# Reshaping a nanobody against ENPP4

The starting design is a nanobody that finds no reliable modelled position on its target, the human enzyme ENPP4 (UniProt Q9Y6X5). Every structure here, and every gain, loss or lack of change, is a computed estimate rather than a measurement.

Target sequence: LPPKLLLVSFDGFRADYLKNYEFPHLQNFIKEGVLVEHVKNVFITKTFPNHYSIVTGLYEESHGIVANSMYDAVTKKHFSDSNDKDPFWWNEAVPIWVTNQLQENRSSAAAMWPGTDVPIHDTISSYFMNYNSSVSFEERLNNITMWLNNSNPPVTFATLYWEEPDASGHKYGPEDKENMSRVLKKIDDLIGDLVQRLKMLGLWENLNVIITSDHGMTQCSQDRLINLDSCIDHSYYTLIDLSPVAAILPKINRTEVYNKLKNCSPHMNVYLKEDIPNRFYYQHNDRIQPIILVADEGWTIVLNESSQKLGDHGYDNSLPSMHPFLAAHGPAFHKGYKHSTINIVDIYPMMCHILGLKPHPNNGTFGHTKCLLVDQWCI

Starting nanobody: EVQLVESGGGVVQPGRSLRLSCAASGFTVSSNWMGWVRQAPGKGLEWIGDIYSGGSRFYNPSLKSLVTISRDDSTNTLYLQMNSLRAEDTAIYYCATTKDYYSLAFDIWGKGTLVTVSS

The two are predicted to dock like this:
Amino acid sequence: LPPKLLLVSFDGFRADYLKNYEFPHLQNFIKEGVLVEHVKNVFITKTFPNHYSIVTGLYEESHGIVANSMYDAVTKKHFSDSNDKDPFWWNEAVPIWVTNQLQENRSSAAAMWPGTDVPIHDTISSYFMNYNSSVSFEERLNNITMWLNNSNPPVTFATLYWEEPDASGHKYGPEDKENMSRVLKKIDDLIGDLVQRLKMLGLWENLNVIITSDHGMTQCSQDRLINLDSCIDHSYYTLIDLSPVAAILPKINRTEVYNKLKNCSPHMNVYLKEDIPNRFYYQHNDRIQPIILVADEGWTIVLNESSQKLGDHGYDNSLPSMHPFLAAHGPAFHKGYKHSTINIVDIYPMMCHILGLKPHPNNGTFGHTKCLLVDQWCI
Amino acid sequence: EVQLVESGGGVVQPGRSLRLSCAASGFTVSSNWMGWVRQAPGKGLEWIGDIYSGGSRFYNPSLKSLVTISRDDSTNTLYLQMNSLRAEDTAIYYCATTKDYYSLAFDIWGKGTLVTVSS
């Protein structure tokens, strides 16, 4: 009778969407479970780093997935969302699905969660799907529920990832009420389908389900561009990542590159690596480049005068627009409890507690989430 | 009042395809969990598949390569497409739904439509 947990991410689901749009199915889920209204994610507020932070409990500098685009100067390796399968990138941490399936008589399953189709420490999720954005939510859900219901040894930890509302948030921007309402209604319908399928299969009463996200989304505009080409010639640096956090590898003296950039725009902070604010926990990894540029909210760093993004994320993690939410339901969780804020790294030790796993060293604080759990006294 | 009316049954030769319809009234097909179930002569009910309000579809594994469920909001109709029909597919075919979102069983059924697969 080992406890079971399904972790679901809807990419780019900004916390205040819950207040500003209708979610009858998600609200029913919350009413019978718990809600954390804001999750303070890790900087940078991008997809790969934050998904790995959820499942490792570590800041990016510690787990090594420091951005969606990375470069390692020693090995000359490049990482991107189309080139993310080398275990080299992922092996600086141990994600929870690896720890889980190393337990006697346990398996892990994954439907598209970042990193789950990569062998990490020579271990890949027992059941997984190779990433393919064309695979429907219904197929992902069908595979996950089949594995939860029919596997030997039993699947005790499962993940499910969906690309919305992130994709639409980039396309339309979060201020486009008409398009975002349609997109968010569809997501709520899919949450309803998830819950009903779990009930139909007899999984609902004994399965813990967490629905969360990696980051939010903020509105961009053609009026808020920072043209990097106006400030510095391409020949002076290698560009590892562009916006809203640019990662700059100098080809000439670092101080000279810094001086060319520091007055480029009043809407961008330019940091030497050692000067990155301590509150970001974003300094102590060789994959973090010697200079980073951090745009103000809603500003886009470009190499030319135009951008096609109407919404973006990756900004300072203190910004409420970058924060997702967390909702959960199941035997481990209270019913009808609302909590204001946790850190995204706190999710990992909570999940380890629910599953009876010994967590690896991490940055989360179990005390921040104990009020969500029925087996903990909240003082 | 919620009602379901199946149609499209009849006698069909083996190997052929058939599309069954289920006209719904009293609710919108896209707002409800709906399904198809059949009963062969002298046999129990056999679940074919269902569609959830969000559009997710699930099928009996033994039938999934042979059937497709779809719906059309403009005509308020649920469909069952059956391909490569065999004599063992002879059955009364029912569409079904529930008036309670939290129900674990269908409690509103059509009268059924008979499909006979024979030479």
């Amino acid at each position: 009778l080992p406890p079971k947990l399904l972790l679901v991410s809807f990419d780019g689901f900004r916390a205040d969407y819950l207040k500003n749009y209708e979610f009858p199915h998600l609200q029913n889920f919350i009413k019978e479970g718990v809600l954390v209204e804001h999750v303070k994610n890790v900087f940078i507020t991008k997809t790969f780093p934050n998904h790995y932070s959820i499942v490792t409990g570590l800041y990016e500098e510690s787990h090594g997935i420091v951005a969606n685009s990375m470069y390692d100067a020693v090995t000359k390796k490049h990482f991107s969302d189309s080139n993310d399968k080398d275990p080299f990138w992922w092996n600086e941490a141990v994600p929870i699905w690896v720890t889980n399936q190393l337990q006697e008589n346990r398996s892990s399953a994954a439907a598209m969660w970042p990193g789950t189709d990569v062998p990490i420490h020579d271990t890949i999720s027992s059941y997984f799907m190779n990433y393919n954005s064309s695979v429907s939510f219904e197929e992902r859900l069908n595979n996950i529920t089949m594995w939860l219901n029919n596997s030997n040894p039993p699947v005790t930890f499962a993940t499910l990832y969906w690309e919305e509302p992130d994709a639409s948030g980039h396309k339309y921007g979060p201020e486009d009420k008409e398009n975002m309402s349609r997109v968010l209604k569809k997501i709520d319908d899919l949450i309803g389908d998830l819950v009903q399928r779990l009930k139909m299969l007899g999984l609902w009463e004994n399965l813990n389900v967490i629905i969360t996200s990696d980051h939010g989304m903020t509105q961009c505009s053609q009026d808020r561009l920072i043209n990097l080409d106006s400030c510095i010639d391409h020949s002076y640096y290698t560009l590892i990542d562009l916006s809203p956090v640019a990662a700059i590898l100098p080809k000439i003296n670092r101080t000279e590159v810094y001086n060319k950039l520091k007055n480029c725009s009043p809407h961008m902070n330019v940091y030497l690596k050692e000067d990155i604010p301590n509150r970001f926990y974003y300094q102590h990894n060789d994959r973090i480049q010697p200079i980073i540029l951090v745009a103000d909210e809603g500003w886009t760093i470009v190499l030319n005068e135009s951008s096609q993004k109407l919404g973006d994320h990756g900004y300072d993690n203190s910004l409420p627009s970058m924060h997702p939410f967390l909702a959960a339901h199941g035997p481990a969780f209270h019913k009808g409890y609302k909590h204001s804020t946790i850190n995204i790294v706190d999710i990992y030790p909570m999940m380890c507690h629910i599953l009876g796993l010994k967590p690896h060293p991490n940055n989360g604080t179990f005390g921040h989430t104990k009020c969500l759990l029925v087996d903990q006294w909240c003082i | 009042e919620v009602q379901l009316v199946e149609s499209g049954g009849g006698v069909v030769q083996p190997g052929r395809s058939l599309r069954l319809s289920c006209a719904a009234s009293g609710f919108t097909v896209s707002s409800n969990w709906m399904g198809w179930v059949r009963q062969a002569p002298g046999k129990g009910l056999e679940w074919i598949g269902d569609i959830y309000s969000g559009g997710s579809r699930f099928y009996n594994p033994s039938l999934k390569s042979l059937v497709t469920i779809s719906r059309d909001d403009s005509t308020n109709t649920l469909y069952l497409q059956m391909n490569s029909l065999r004599a063992e597919d002879t059955a009364i075919y029912y569409c079904a739904t529930t008036k309670d979102y939290y129900s674990l069983a269908f409690d509103i059924w059509g009268k059924g439509t008979l499909v006979t697969v024979s030479s």

Numbering runs sequentially along each chain and follows no antibody scheme. Each variant is built from and compared with the best design so far, the incumbent.

1. What do Thr98→Gly and Asp100→Thr do in CDR3, the nanobody's third binding loop? They are predicted to leave the complex as poor as before. Removing one side chain and a negative charge still yields no dependable placement, so the starting design remains the incumbent.

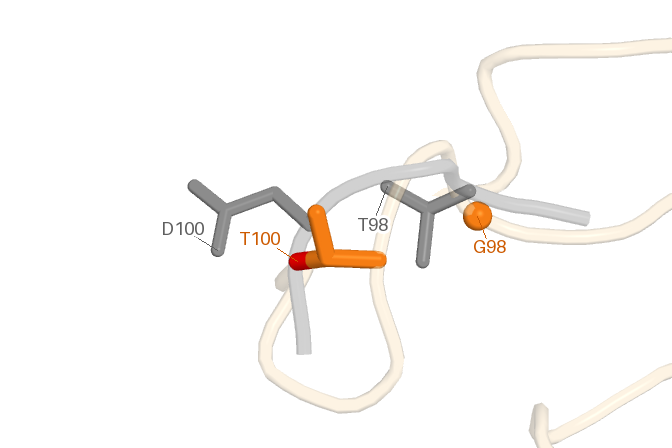
Thr98→Gly and Asp100→Thr, with old side chains gray and new ones orange; target residues, blue in these close-ups, are too distant to appear here. Each close-up shows one of several predicted models, with close polar atoms joined by dashes; the text counts only contacts that most of the models share.

2. What if Thr98→Gly comes with Leu104→Tyr? This pair is predicted to stabilize the complex, and both replacements carry forward. The previously unplaced nanobody settles against a helical surface, with its Tyr104 on the target's Lys199 and Met200. An aromatic ring plausibly suits methionine and lysine's hydrocarbon stem. Gly98 makes no lasting contact, though it may help the loop bend.

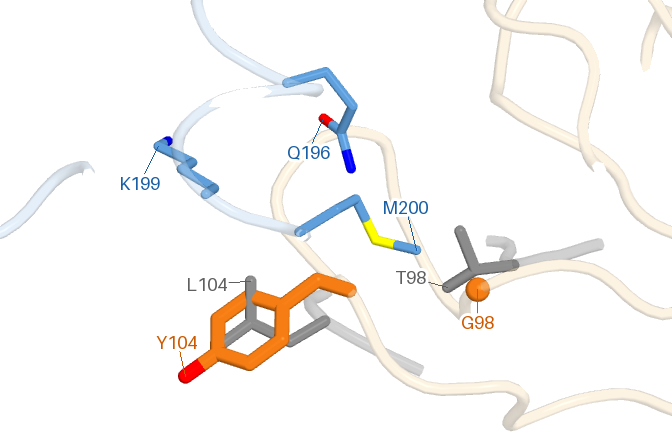
Leu104→Tyr and Thr98→Gly, with target Gln196, Lys199 and Met200.

3. How do Ser103→Pro and Tyr104→Leu fare? They probably destabilize the predicted complex, and the incumbent stays. Ser103 has no regular partner to lose, but the ring against target Lys199 and Met200 goes, and the placement becomes uncertain. Proline's backbone restriction could also contribute.

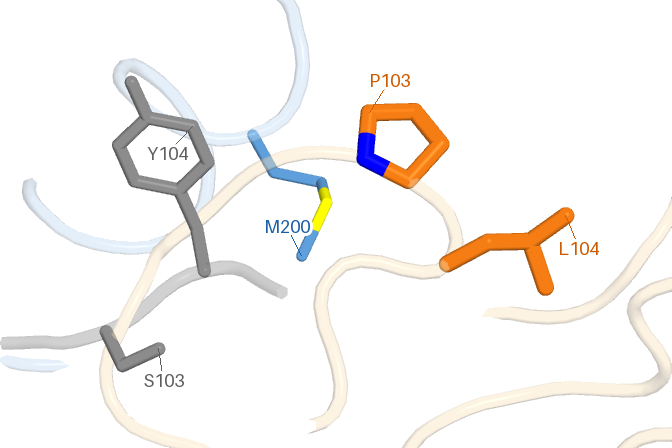
Ser103→Pro and Tyr104→Leu near target Met200, with the old binder overlaid on the new pose.

4. What follows from Ser53→Tyr in CDR2 together with Tyr102→Glu? The variant is predicted to destabilize the complex and is dropped. In the incumbent, Ser53 grazes target His25 and Asp193, while Tyr102 rests on target Asn28. The variant has no trustworthy docking position, and the effects of the added bulk and the new charge cannot be separated.

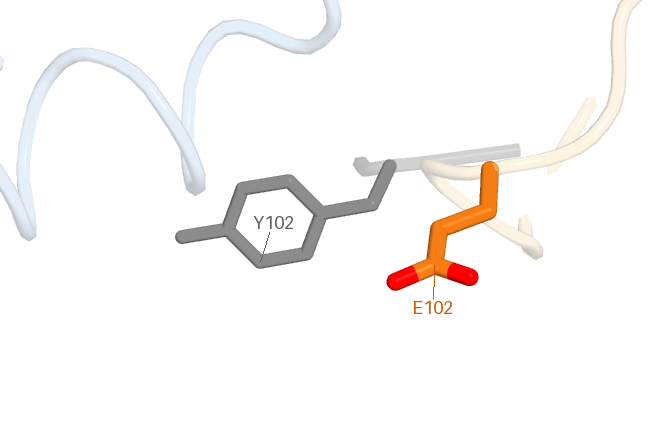
Tyr102→Glu, with the old binder overlaid on the new pose and no target residue near enough to draw.

5. What does Thr97→Lys do alone? It is predicted to destabilize the complex, so threonine stays. Thr97 has no persistent target contact, yet with lysine the nanobody loses its defined position. Contacts do not explain this; a long, charged side chain may disturb the base of CDR3.

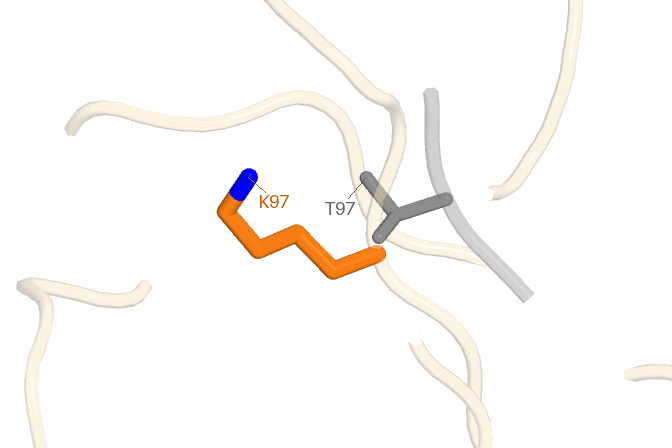
Thr97→Lys, with no target residue within drawing range.

6. How does the complex respond to Tyr104→Leu with Ala105→Tyr? Destabilization is predicted, and neither replacement is kept. The tyrosine effectively moves from a position that meets target Lys199 and Met200 to one that has no steady partner, and the docking becomes unreliable. A ring next door apparently cannot substitute.

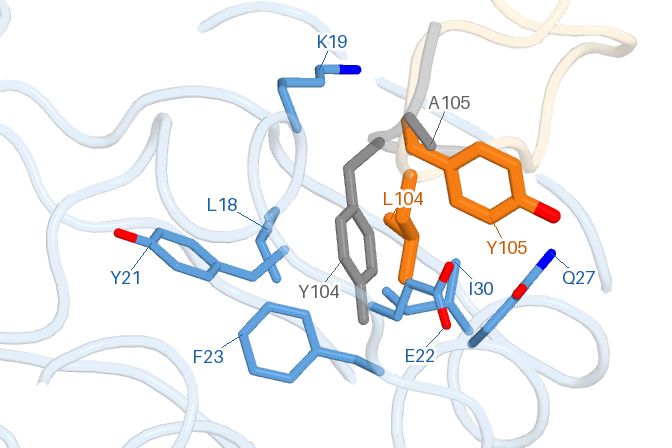
Tyr104→Leu and Ala105→Tyr, with the old binder overlaid on the new pose and target residues including Tyr21, Glu22 and Phe23.

7. What about Trp33→Phe in CDR1? Predicted stability is about unchanged, and the incumbent keeps tryptophan. Trp33 lies against target Gln196 and Met200. The smaller ring may be an adequate substitute, but the variant's placement is too uncertain to show whether it keeps those contacts.

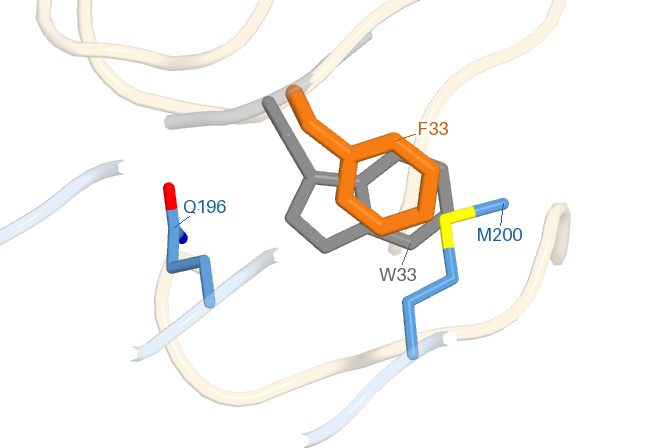
Trp33→Phe, with target Gln196 and Met200.

8. What happens when Ser53→Tyr, Tyr102→Gln and Tyr104→Arg come together? They are predicted to stabilize the complex greatly, making this the incumbent. Where serine only brushes the surface, Tyr53 fits against target His25, Asp189, Gly192 and Gln196, with a hydrogen bond to Gln196 and a backbone hydrogen bond to Asp193. Tyrosine offers both a broad face and a polar tip, which may suit the opening beside a helix glycine. Gln102 and Arg104 give up the old contacts with target Asn28, Lys199 and Met200. Tyr53 looks central, but it also appears in variant 4, so its benefit seems to depend on the accompanying residues.

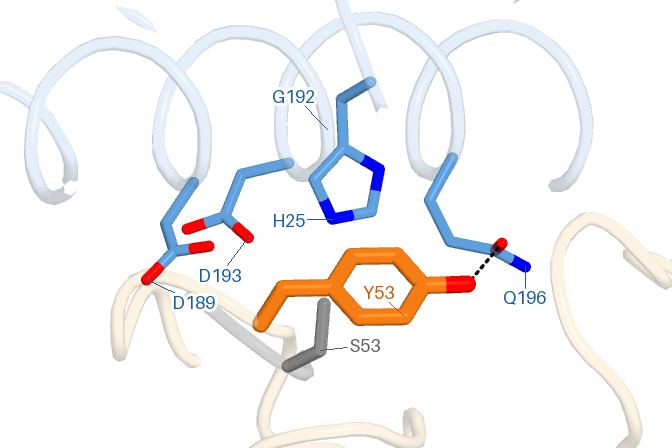
Ser53→Tyr, with target His25, Asp189, Gly192, Asp193 and Gln196.

9. Does Gln102→Glu change anything? The complex is predicted to be about as stable as before, so glutamine stays. Gln102 has no consistent partner, whereas Glu102 forms a salt bridge with target Lys199. The binder's Gly54 also gains a backbone-to-backbone hydrogen bond with target Asp189, and its Arg104 bonds to the backbone of Lys199 and leans on Met200. The cost of stripping water from charged groups may offset these additions.

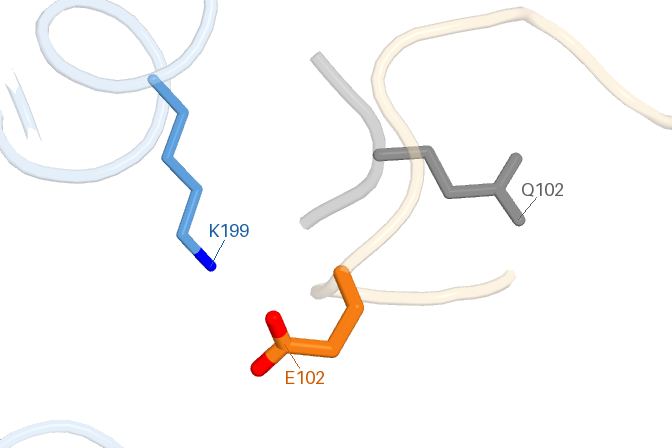
Gln102→Glu, with target Lys199.

10. Where do Tyr53→Val, Gln102→Tyr and Arg104→Leu lead? They are predicted to destabilize the complex severely and are discarded. No clear docking position survives. Of the replaced residues, only Tyr53 steadily touches the target, and valine has neither its reach nor its hydroxyl. That loss is the likeliest cause, although the other replacements may share the blame.

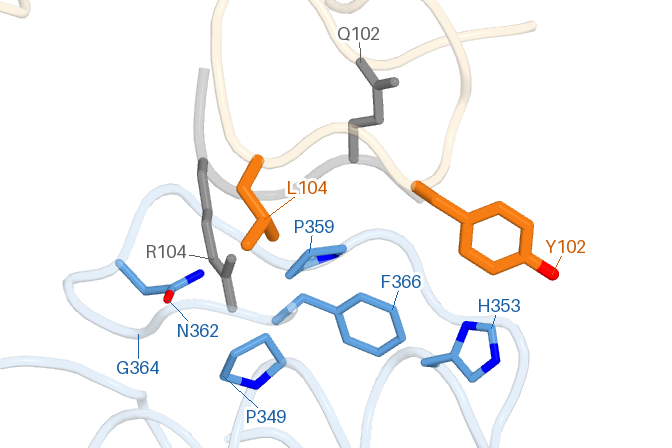
Arg104→Leu and Gln102→Tyr, with the old binder overlaid on the new pose and target residues including His353, Pro359 and Phe366.

11. What is the effect of Ser31→Asp, Arg104→Ile and Ile108→His? The trio is predicted to stabilize the complex and becomes part of the incumbent. None of the old residues holds a steady contact. Ile104 now sits on target Lys199 and Met200, Asp31 just reaches target Lys185, and His108 remains without a partner. Covering that greasy patch again is a plausible benefit, perhaps aided by charge attraction at Asp31, but no replacement is tested alone.

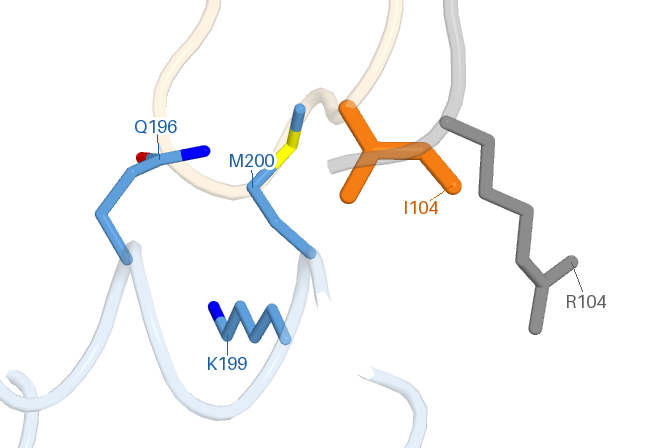
Arg104→Ile, with target Gln196, Lys199 and Met200.

12. How does Gln102→Glu behave alongside His108→Ile? The prediction is a probable destabilization, so neither is adopted. In this incumbent Gln102 rests against target Lys199, which Glu102 only skims, without the earlier salt bridge. The binder also loses Tyr53's packing on target Gln196 and Arg57's backbone hydrogen bond to target Glu138. These losses may explain the result. Position 108 has no steady contact either way, but could act indirectly.

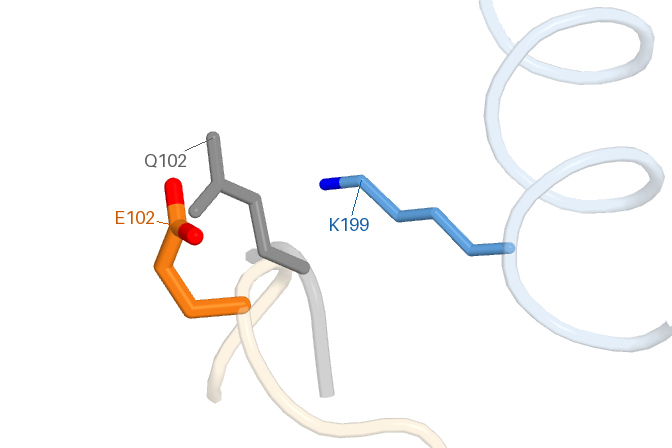
Gln102→Glu beside target Lys199.

13. What comes of Gly35→Ser in CDR1? It probably destabilizes the modelled complex, and glycine stays. Neither residue keeps contact with the target. Elsewhere, the binder's Tyr101 gains packing against target Pro24 and hydrogen bonds to the backbones of Pro24 and His25. The contacts therefore do not explain the outcome; serine may crowd the nanobody's own structure.

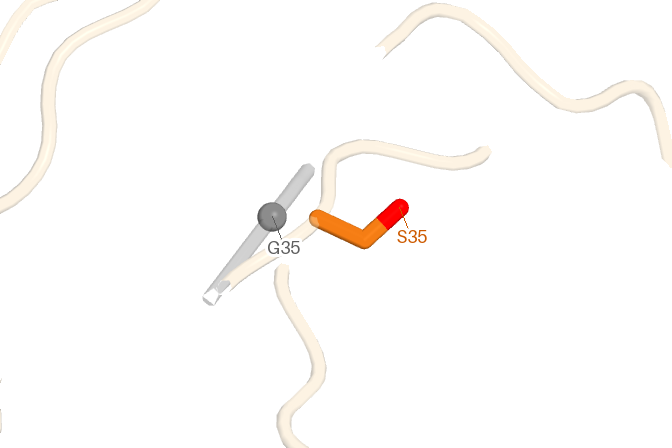
Gly35→Ser, with no target residue close enough to show.

14. What does Phe58→Thr do in CDR2? It is predicted to destabilize the complex sharply, so phenylalanine is retained. The ring spans target Leu141, Asn142 and Arg197, while threonine reaches only Arg197. The binder's Tyr52 gains contact with target Met200, but Gly54 loses its backbone hydrogen bond to target Lys186, Tyr101 leaves Asn28, and Ile104 leaves Lys199. This single replacement suggests that the ring both buries nonpolar surface and steadies the wider interface.

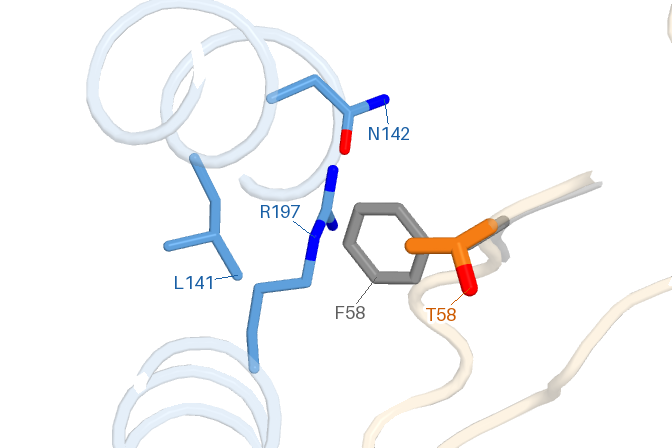
Phe58→Thr, with target Leu141, Asn142 and Arg197.

The best design overall is variant 11, which differs from the start by Ser31→Asp, Ser53→Tyr, Thr98→Gly, Tyr102→Gln, Leu104→Ile and Ile108→His. Its complex is predicted to be far more stable than the starting one, with moderate confidence in the modelled interface.

Final nanobody: EVQLVESGGGVVQPGRSLRLSCAASGFTVSDNWMGWVRQAPGKGLEWIGDIYYGGSRFYNPSLKSLVTISRDDSTNTLYLQMNSLRAEDTAIYYCATGKDYQSIAFDHWGKGTLVTVSS

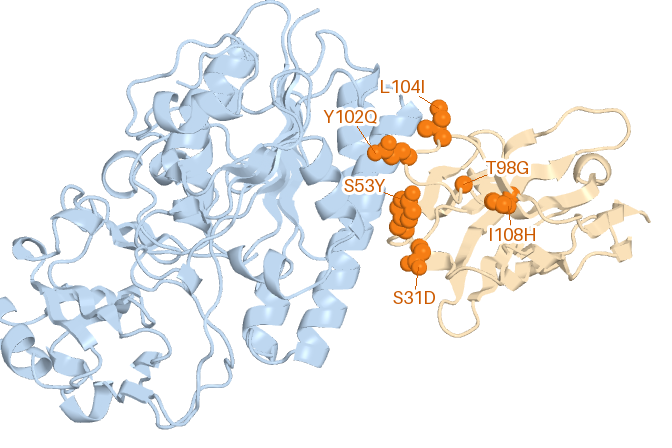
The whole final complex, with the target pale blue, the binder pale orange and side chains that differ from the start as orange spheres.

Against this target, the predictions favor a binder that lays aromatic side chains across the helical surface, chiefly from CDR2. Phe58, on target Leu141, Asn142 and Arg197, has the clearest individual support. Tyr53, beside target Gly192 and Gln196, is favored in combination with CDR3 replacements. Around them, the binder's Gly54, Gly55 and Ser56 offer backbone hydrogen bonds to target Asp193, Arg57 forms a salt bridge with target Glu138, and Tyr52 and Trp33 both meet target Gln196.

In CDR3, the favored arrangement puts Tyr101 on target His25 and Asn28, neutral Gln102 on Lys199, and hydrophobic Ile104 on Lys199 and Met200, a patch that tyrosine can also cover. Hydrophobicity alone may not suffice, since no design with Leu104 docks reliably, although that residue is never tested in isolation. The predictions argue against shrinking the ring at 58 or, less directly, at 53, against lysine at 97, and probably against serine at 35. They also give no reason to prefer glutamate at 102, even when it forms a salt bridge.